Biochemist: The target is the DUF2384 domain-containing protein from Marinobacter, and the binder is a 65-residue minibinder.
Target sequence: MNHAPGETTIEQHRAGLKAAIRILQAWGIEGPDQARILNIDQALVDAPETIDTTAQSQLTKISYLLNIHASLKELFQNPENHSGFMMSINQNPPYYGQRPLDFVLTGKLEAIKEVFESLELLKYGQ
Starting binder sequence: MSIEEFFESEDPEDSEKMAKMFGIKWLKAVLDSFDDLDFSEEEQKELRKEIEKRLKELKKELKEQ
What does the site look like?

Structural biologist: It is a helical surface on the target. A15, A19, L59, I62 and L66 give it a greasy middle, Q12, S63, N67 and H69 add polar groups, and K18, R22, K73 and K113 bring positive charge. Both structures and outcomes here are computed, not measured: a structure prediction model proposes each complex, and its scoring of the interface decides how a mutation fares.

Biochemist: The starting design is the current lead. Trial 1 combines S to Y at position 33, E to Y at position 43 and R to Y at position 54. What happens?

Structural biologist: The trio is predicted to be strongly deleterious, so the current lead stays. Before, binder E43 on helix 3 forms a salt bridge with target R22, while S33 and R54 make only slight contact. Afterwards the model finds no reliable placement for the binder. Tyrosine cannot replace the charge of E43, which may contribute, but the three mutations are not separated.

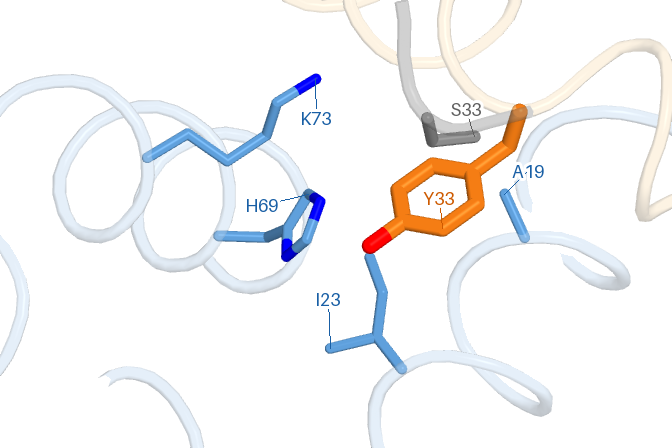
Close-up of S33Y, with the old side chain in gray, the new one in orange and target residues A19, I23, H69 and K73 in blue. Each close-up shows one of several predicted models, with close polar atoms joined by dashes; the text follows the consensus of the predictions, so the two can differ.

Biochemist: Trial 2 is a single mutation on helix 2, A to L at position 29.

Structural biologist: It is predicted to be beneficial, and the variant becomes the current lead. A29 already touches target L66, and L29 touches the same residue. The likely gain is size: leucine offers more nonpolar surface to a nonpolar neighbor.

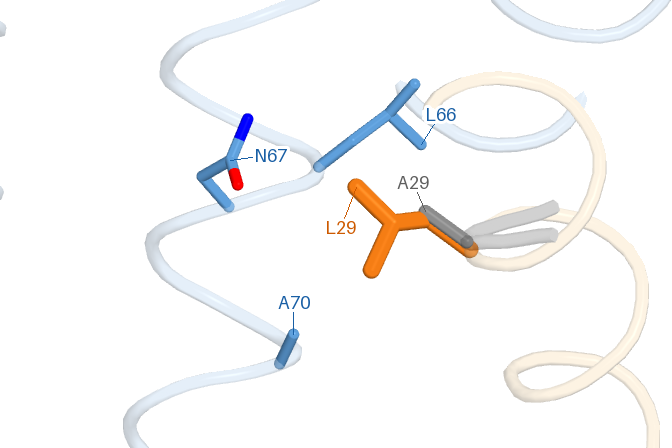
Close-up of A29L beside target residues L66, N67 and A70.

Biochemist: Trial 3 moves to the loop after helix 2, with L to E at position 37.

Structural biologist: Computed binding goes down sharply, and the current lead is kept. L37 sits against target R22, I23 and H69, and with glutamate the predicted complex is no longer trustworthy. A charged side chain is probably a poor substitute for leucine next to I23, even with R22 nearby.

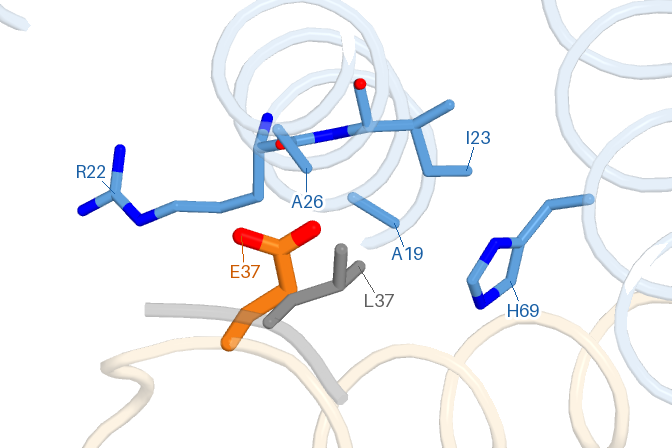
Close-up of L37E, with target residues A19, R22, I23, A26 and H69.

Biochemist: In trial 4, L becomes N at position 58, near the end of helix 3.

Structural biologist: This one is predicted to be deleterious, so it is not carried forward. Yet the contact list looks richer. L58 only grazes target Q12, whereas N58 hydrogen-bonds to it, and binder R54 gains a salt bridge with target E11. The contacts don't explain the drop.

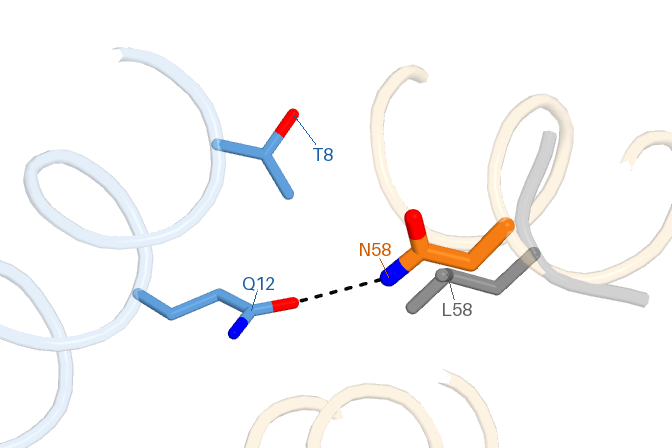
Close-up of L58N, with target residues T8 and Q12.

Biochemist: Trial 5 returns to the loop: D to I at position 38.

Structural biologist: Computed binding goes down, and the current lead holds its place. The backbone of residue 38 hydrogen-bonds to target R22 both before and after, and binder I3 even picks up a contact with N67. What disappears is a negative charge close to a positive arginine, which may be the cost.

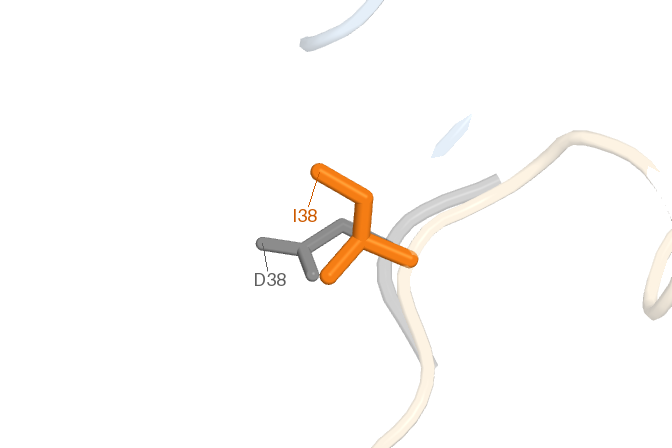
Close-up of D38I, where no target residue is close enough to be drawn.

Biochemist: Trial 6 has three mutations: K to R at position 25, D to E at position 38 and E to R at position 43.

Structural biologist: Together they are predicted to be strongly deleterious, and the current lead stays. In that lead, K25 hydrogen-bonds to target N67, the backbone of D38 to R22, and E43 forms salt bridges with K18 and R22. None of this survives in a dependable model. Arginine at 43 would put like charges together, a plausible problem, though the trial can't assign blame.

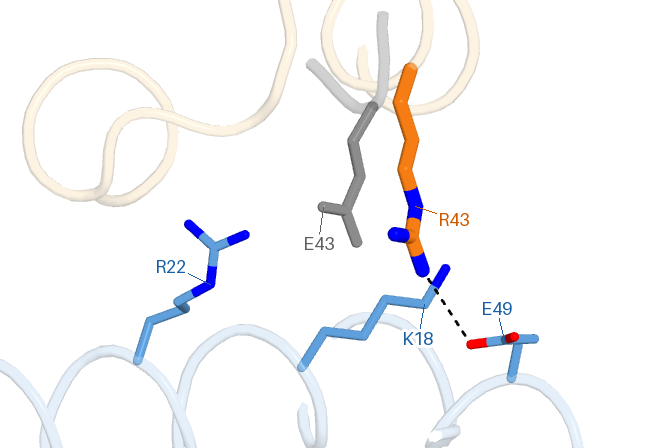
Close-up of E43R, with target residues K18, R22 and E49.

Biochemist: Trial 7 alters helix 2 in three places: W to H at position 26, V to M at position 30 and D to E at position 32.

Structural biologist: The set is predicted to be deleterious, and the current lead is unchanged. W26 covers target Q12, G16, L59, I62, S63 and L66, and its side chain hydrogen-bonds to the backbone of Q12. H26 keeps only S63. M30 touches A15 and G16, where V30 reaches A15, A19 and L66, while residue 32 keeps its backbone hydrogen bond to K73. The smaller, more polar histidine covers less of the greasy surface, a likely part of the loss.

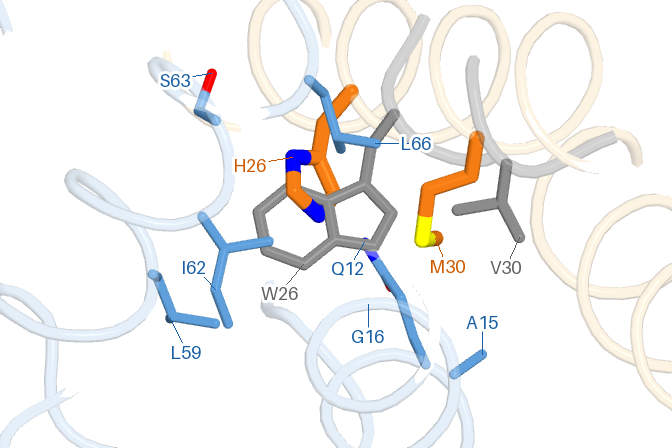
Close-up of W26H and V30M, with target residues Q12, A15, G16, L59, I62, S63 and L66.

Biochemist: Trial 8 takes F to M at position 22, L to E at position 29 and F to L at position 39.

Structural biologist: Computed binding falls a long way, and the current lead remains. The binder also shifts to a different placement. M22 has no lasting contact where F22 meets S63, and L39 keeps K18 and A19 but loses R22. E29 pairs with target K123 but lies near the like-charged E74 and E120. With three mutations and a new placement, no single cause can be named.

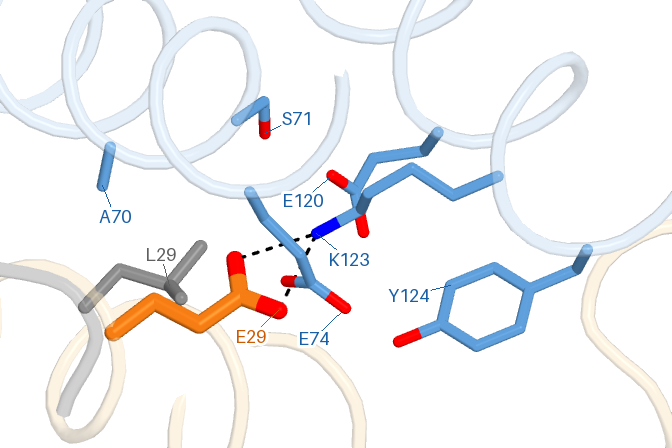
Close-up of L29E, the old binder laid onto the new placement, with target residues A70, S71, E74, E120, K123 and Y124.

Biochemist: Trial 9 is E to F at position 50, on helix 3.

Structural biologist: It is predicted to be beneficial and becomes the current lead. E50 has no steady contact with the target, while F50 lies against T8, E11 and Q12. Elsewhere, binder E4 gains contact and a hydrogen bond with Y64, W26 reaches H13, and I51 lets go of A15. The simplest reading is that a large aromatic ring fills space that glutamate leaves unused.

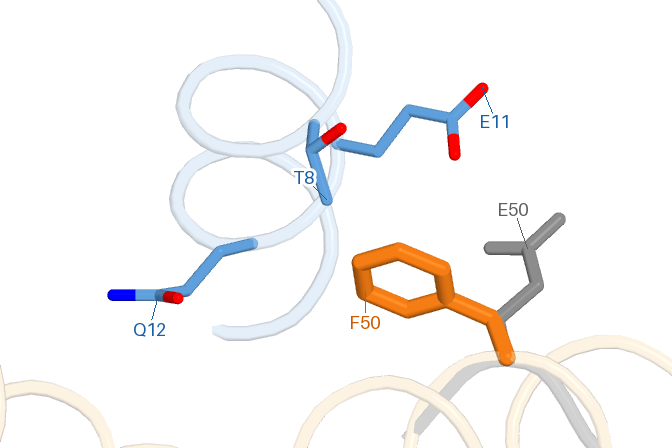
Close-up of E50F, with target residues T8, E11 and Q12.

Biochemist: Trial 10 swaps L for I at position 47, also on helix 3.

Structural biologist: Despite the near-identical chemistry, it is predicted to be strongly deleterious, so the current lead stays. L47 rests on target A15 and the K18 side chain, and I47 only brushes them. The two side chains are equal in size but different in shape, so fit is the probable issue.

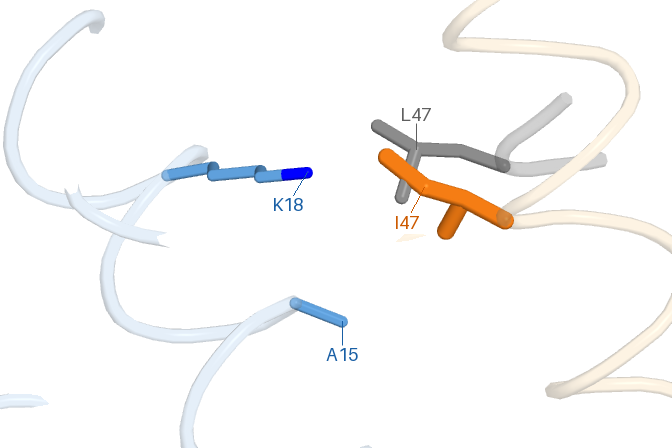
Close-up of L47I, with target residues A15 and K18.

Biochemist: Trial 11 tests position 22 by itself, F to L.

Structural biologist: Computed binding goes down sharply, and the mutation is dropped. F22 contacts target S63; L22 holds no steady contact, and binder E4 loses its contacts with Y64 and K113. Leucine is smaller and lacks the aromatic ring, so it probably fills this spot less well.

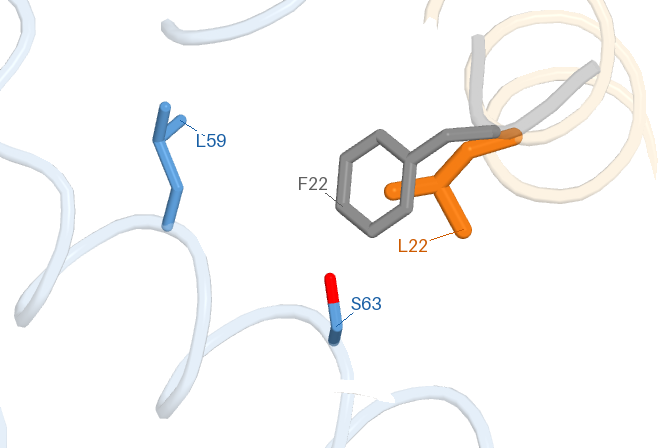
Close-up of F22L, with target residues L59 and S63.

Biochemist: Trial 12 is W to Q at position 26, alone.

Structural biologist: The mutation is predicted to be strongly deleterious, and the current lead is retained. W26 spans Q12, H13, G16, L59, I62, S63 and L66; with glutamine, the model can't place the binder with any certainty. A polar, non-aromatic side chain is likely a poor match for L59, I62 and L66.

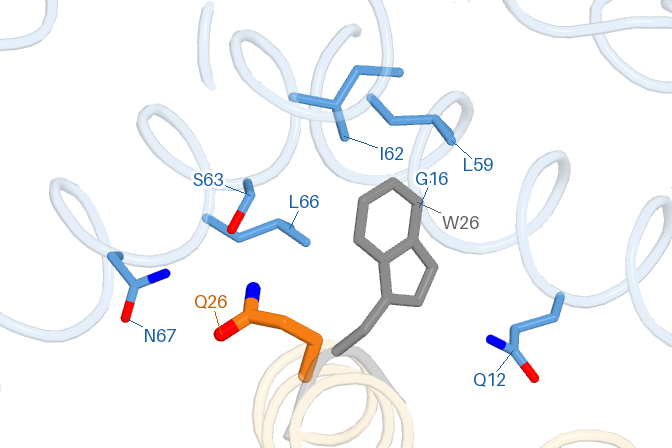
Close-up of W26Q, the variant laid onto the earlier design's placement, with target residues Q12, G16, L59, I62, S63, L66 and N67.

Biochemist: Trial 13 stays on helix 2, with L to I at position 27.

Structural biologist: It is predicted to be strongly deleterious too, leaving the current lead in place. L27 touches only target Q12, and the I27 variant yields no convincing complex. One contact hardly accounts for so large an effect; leucine's shape may matter here, but the contacts can't show it.

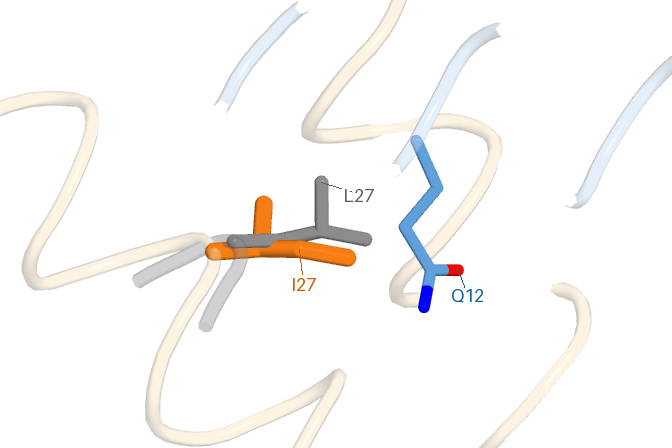
Close-up of L27I, the variant laid onto the earlier design's placement, with target residue Q12.

Biochemist: Trial 14 joins I to Y at position 3, W to F at position 26 and I to A at position 51.

Structural biologist: The combination is predicted to be deleterious, and the current lead stands. Y3 trades Y64 for L59 and T60 while keeping S63. F26 retains most of the tryptophan's contacts, losing H13 and the hydrogen bond to the Q12 backbone. Residue 51 has no steady contact either way. K25 also loses its hydrogen bond to N67. Which mutation costs most remains open.

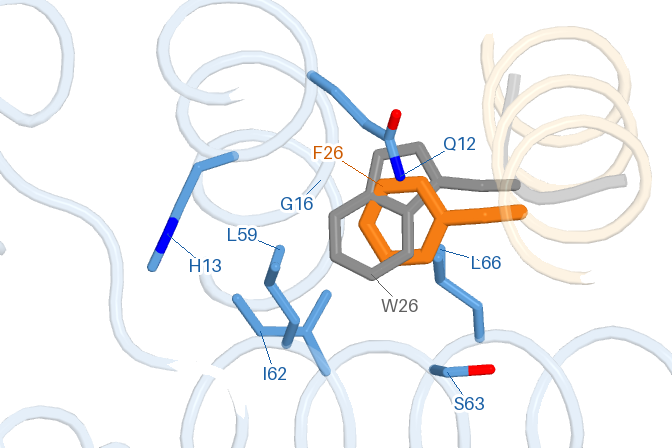
Close-up of W26F, with target residues Q12, H13, G16, L59, I62, S63 and L66.

Biochemist: Trial 15 takes I to Y at position 3 on its own.

Structural biologist: It is predicted to be neutral, so the current lead is not replaced. I3 sits against S63 and Y64, Y3 merely skims S63, and E4 loses its contacts with Y64 and K113. On contacts alone one would expect a penalty, so they don't explain the even result.

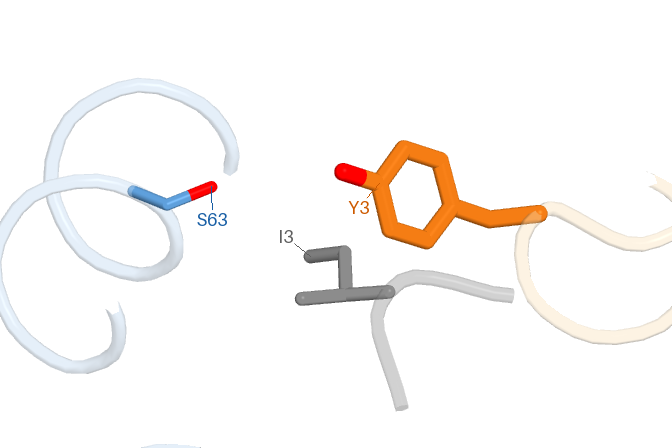
Close-up of I3Y, the old binder laid onto the new placement, with target residue S63.

Biochemist: Trial 16 puts F to L at position 22 together with E to Q at position 43 and E to V at position 57.

Structural biologist: Computed binding drops heavily, and the current lead is kept. F22 loses its place on S63, E43 its salt bridge with R22, and no reliable complex emerges; E57 had no steady contact to lose. F22L is strongly deleterious alone, so it may suffice here, and the other two can't be judged.

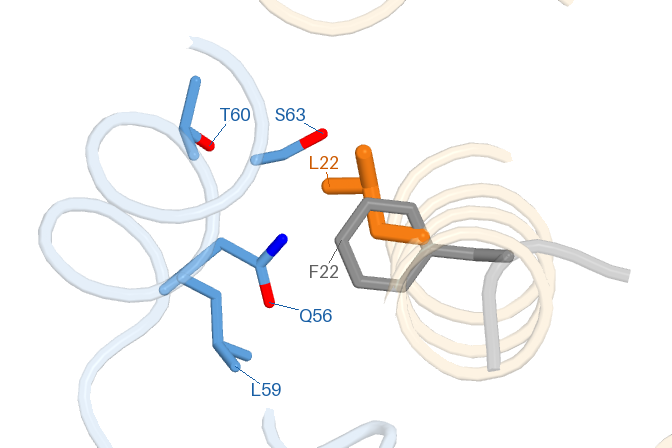
Close-up of F22L, with target residues Q56, L59, T60 and S63.

Biochemist: Trial 17 has S to R at position 2, W to F at position 26 and D to S at position 36.

Structural biologist: The set is predicted to be beneficial and becomes the current lead. F26 still covers Q12, G16, L59, I62, S63 and L66. S36 hydrogen-bonds to H69 and gives up D36's salt bridge with K73, but neighboring D35 now forms one. R2 sits near the like-charged K113, which is no obvious help. The gain belongs to the group, since no mutation is isolated.

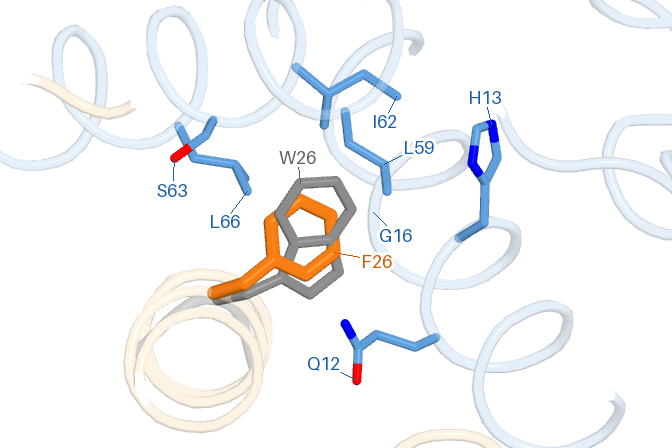
Close-up of W26F, with target residues Q12, H13, G16, L59, I62, S63 and L66.

Biochemist: So which design finishes best?

Structural biologist: The one from trial 17, carrying S2R, W26F, A29L, D36S and E50F. It is predicted to bind far better than the starting design, with a confidently modelled interface.
Final binder sequence: MRIEEFFESEDPEDSEKMAKMFGIKFLKLVLDSFDSLDFSEEEQKELRKFIEKRLKELKKELKEQ

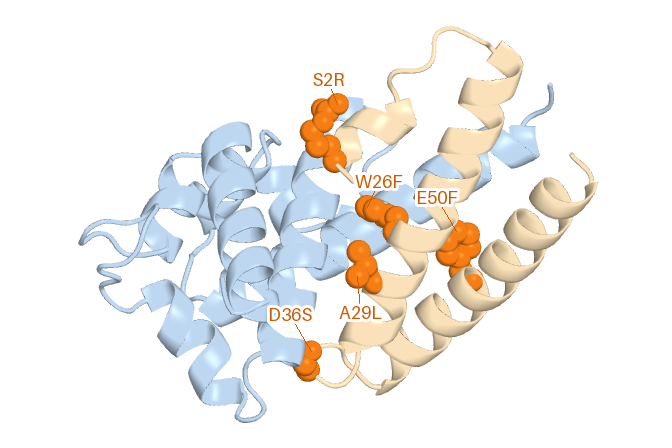
The whole final complex, target in pale blue and binder in pale orange, with side chains that differ from the start as orange spheres.

Biochemist: What does this target want from a binder?

Structural biologist: The predictions favor a greasy, well-shaped core on helix 2. Position 26 wants a large aromatic to cover L59, I62 and L66: both W and F appear in leads, while Q fails alone and H fails in a group. Position 22 favors F over L, and position 29 favors L over A. Leucine is also preferred at 27, 37 and 47, where even isoleucine is costly at 27 and 47. On helix 3, F at position 50 adds useful cover over E11 and Q12, and L at 58 is preferred to N.

Around that core, acidic side chains suit the target's positive charges: E4 with K113, D35 with K73, and E43 with K18 and R22. Every replacement of E43 fails, though always alongside other mutations. D38 is better kept than changed to I; E there is untested alone. Position 3 tolerates I or Y.

What to avoid is polar or charged groups against the greasy middle, and the assumption that similar side chains are interchangeable. Nor is a longer contact list a guarantee, as L58N shows. All of this is predicted, and whether any of these designs really binds is still unknown.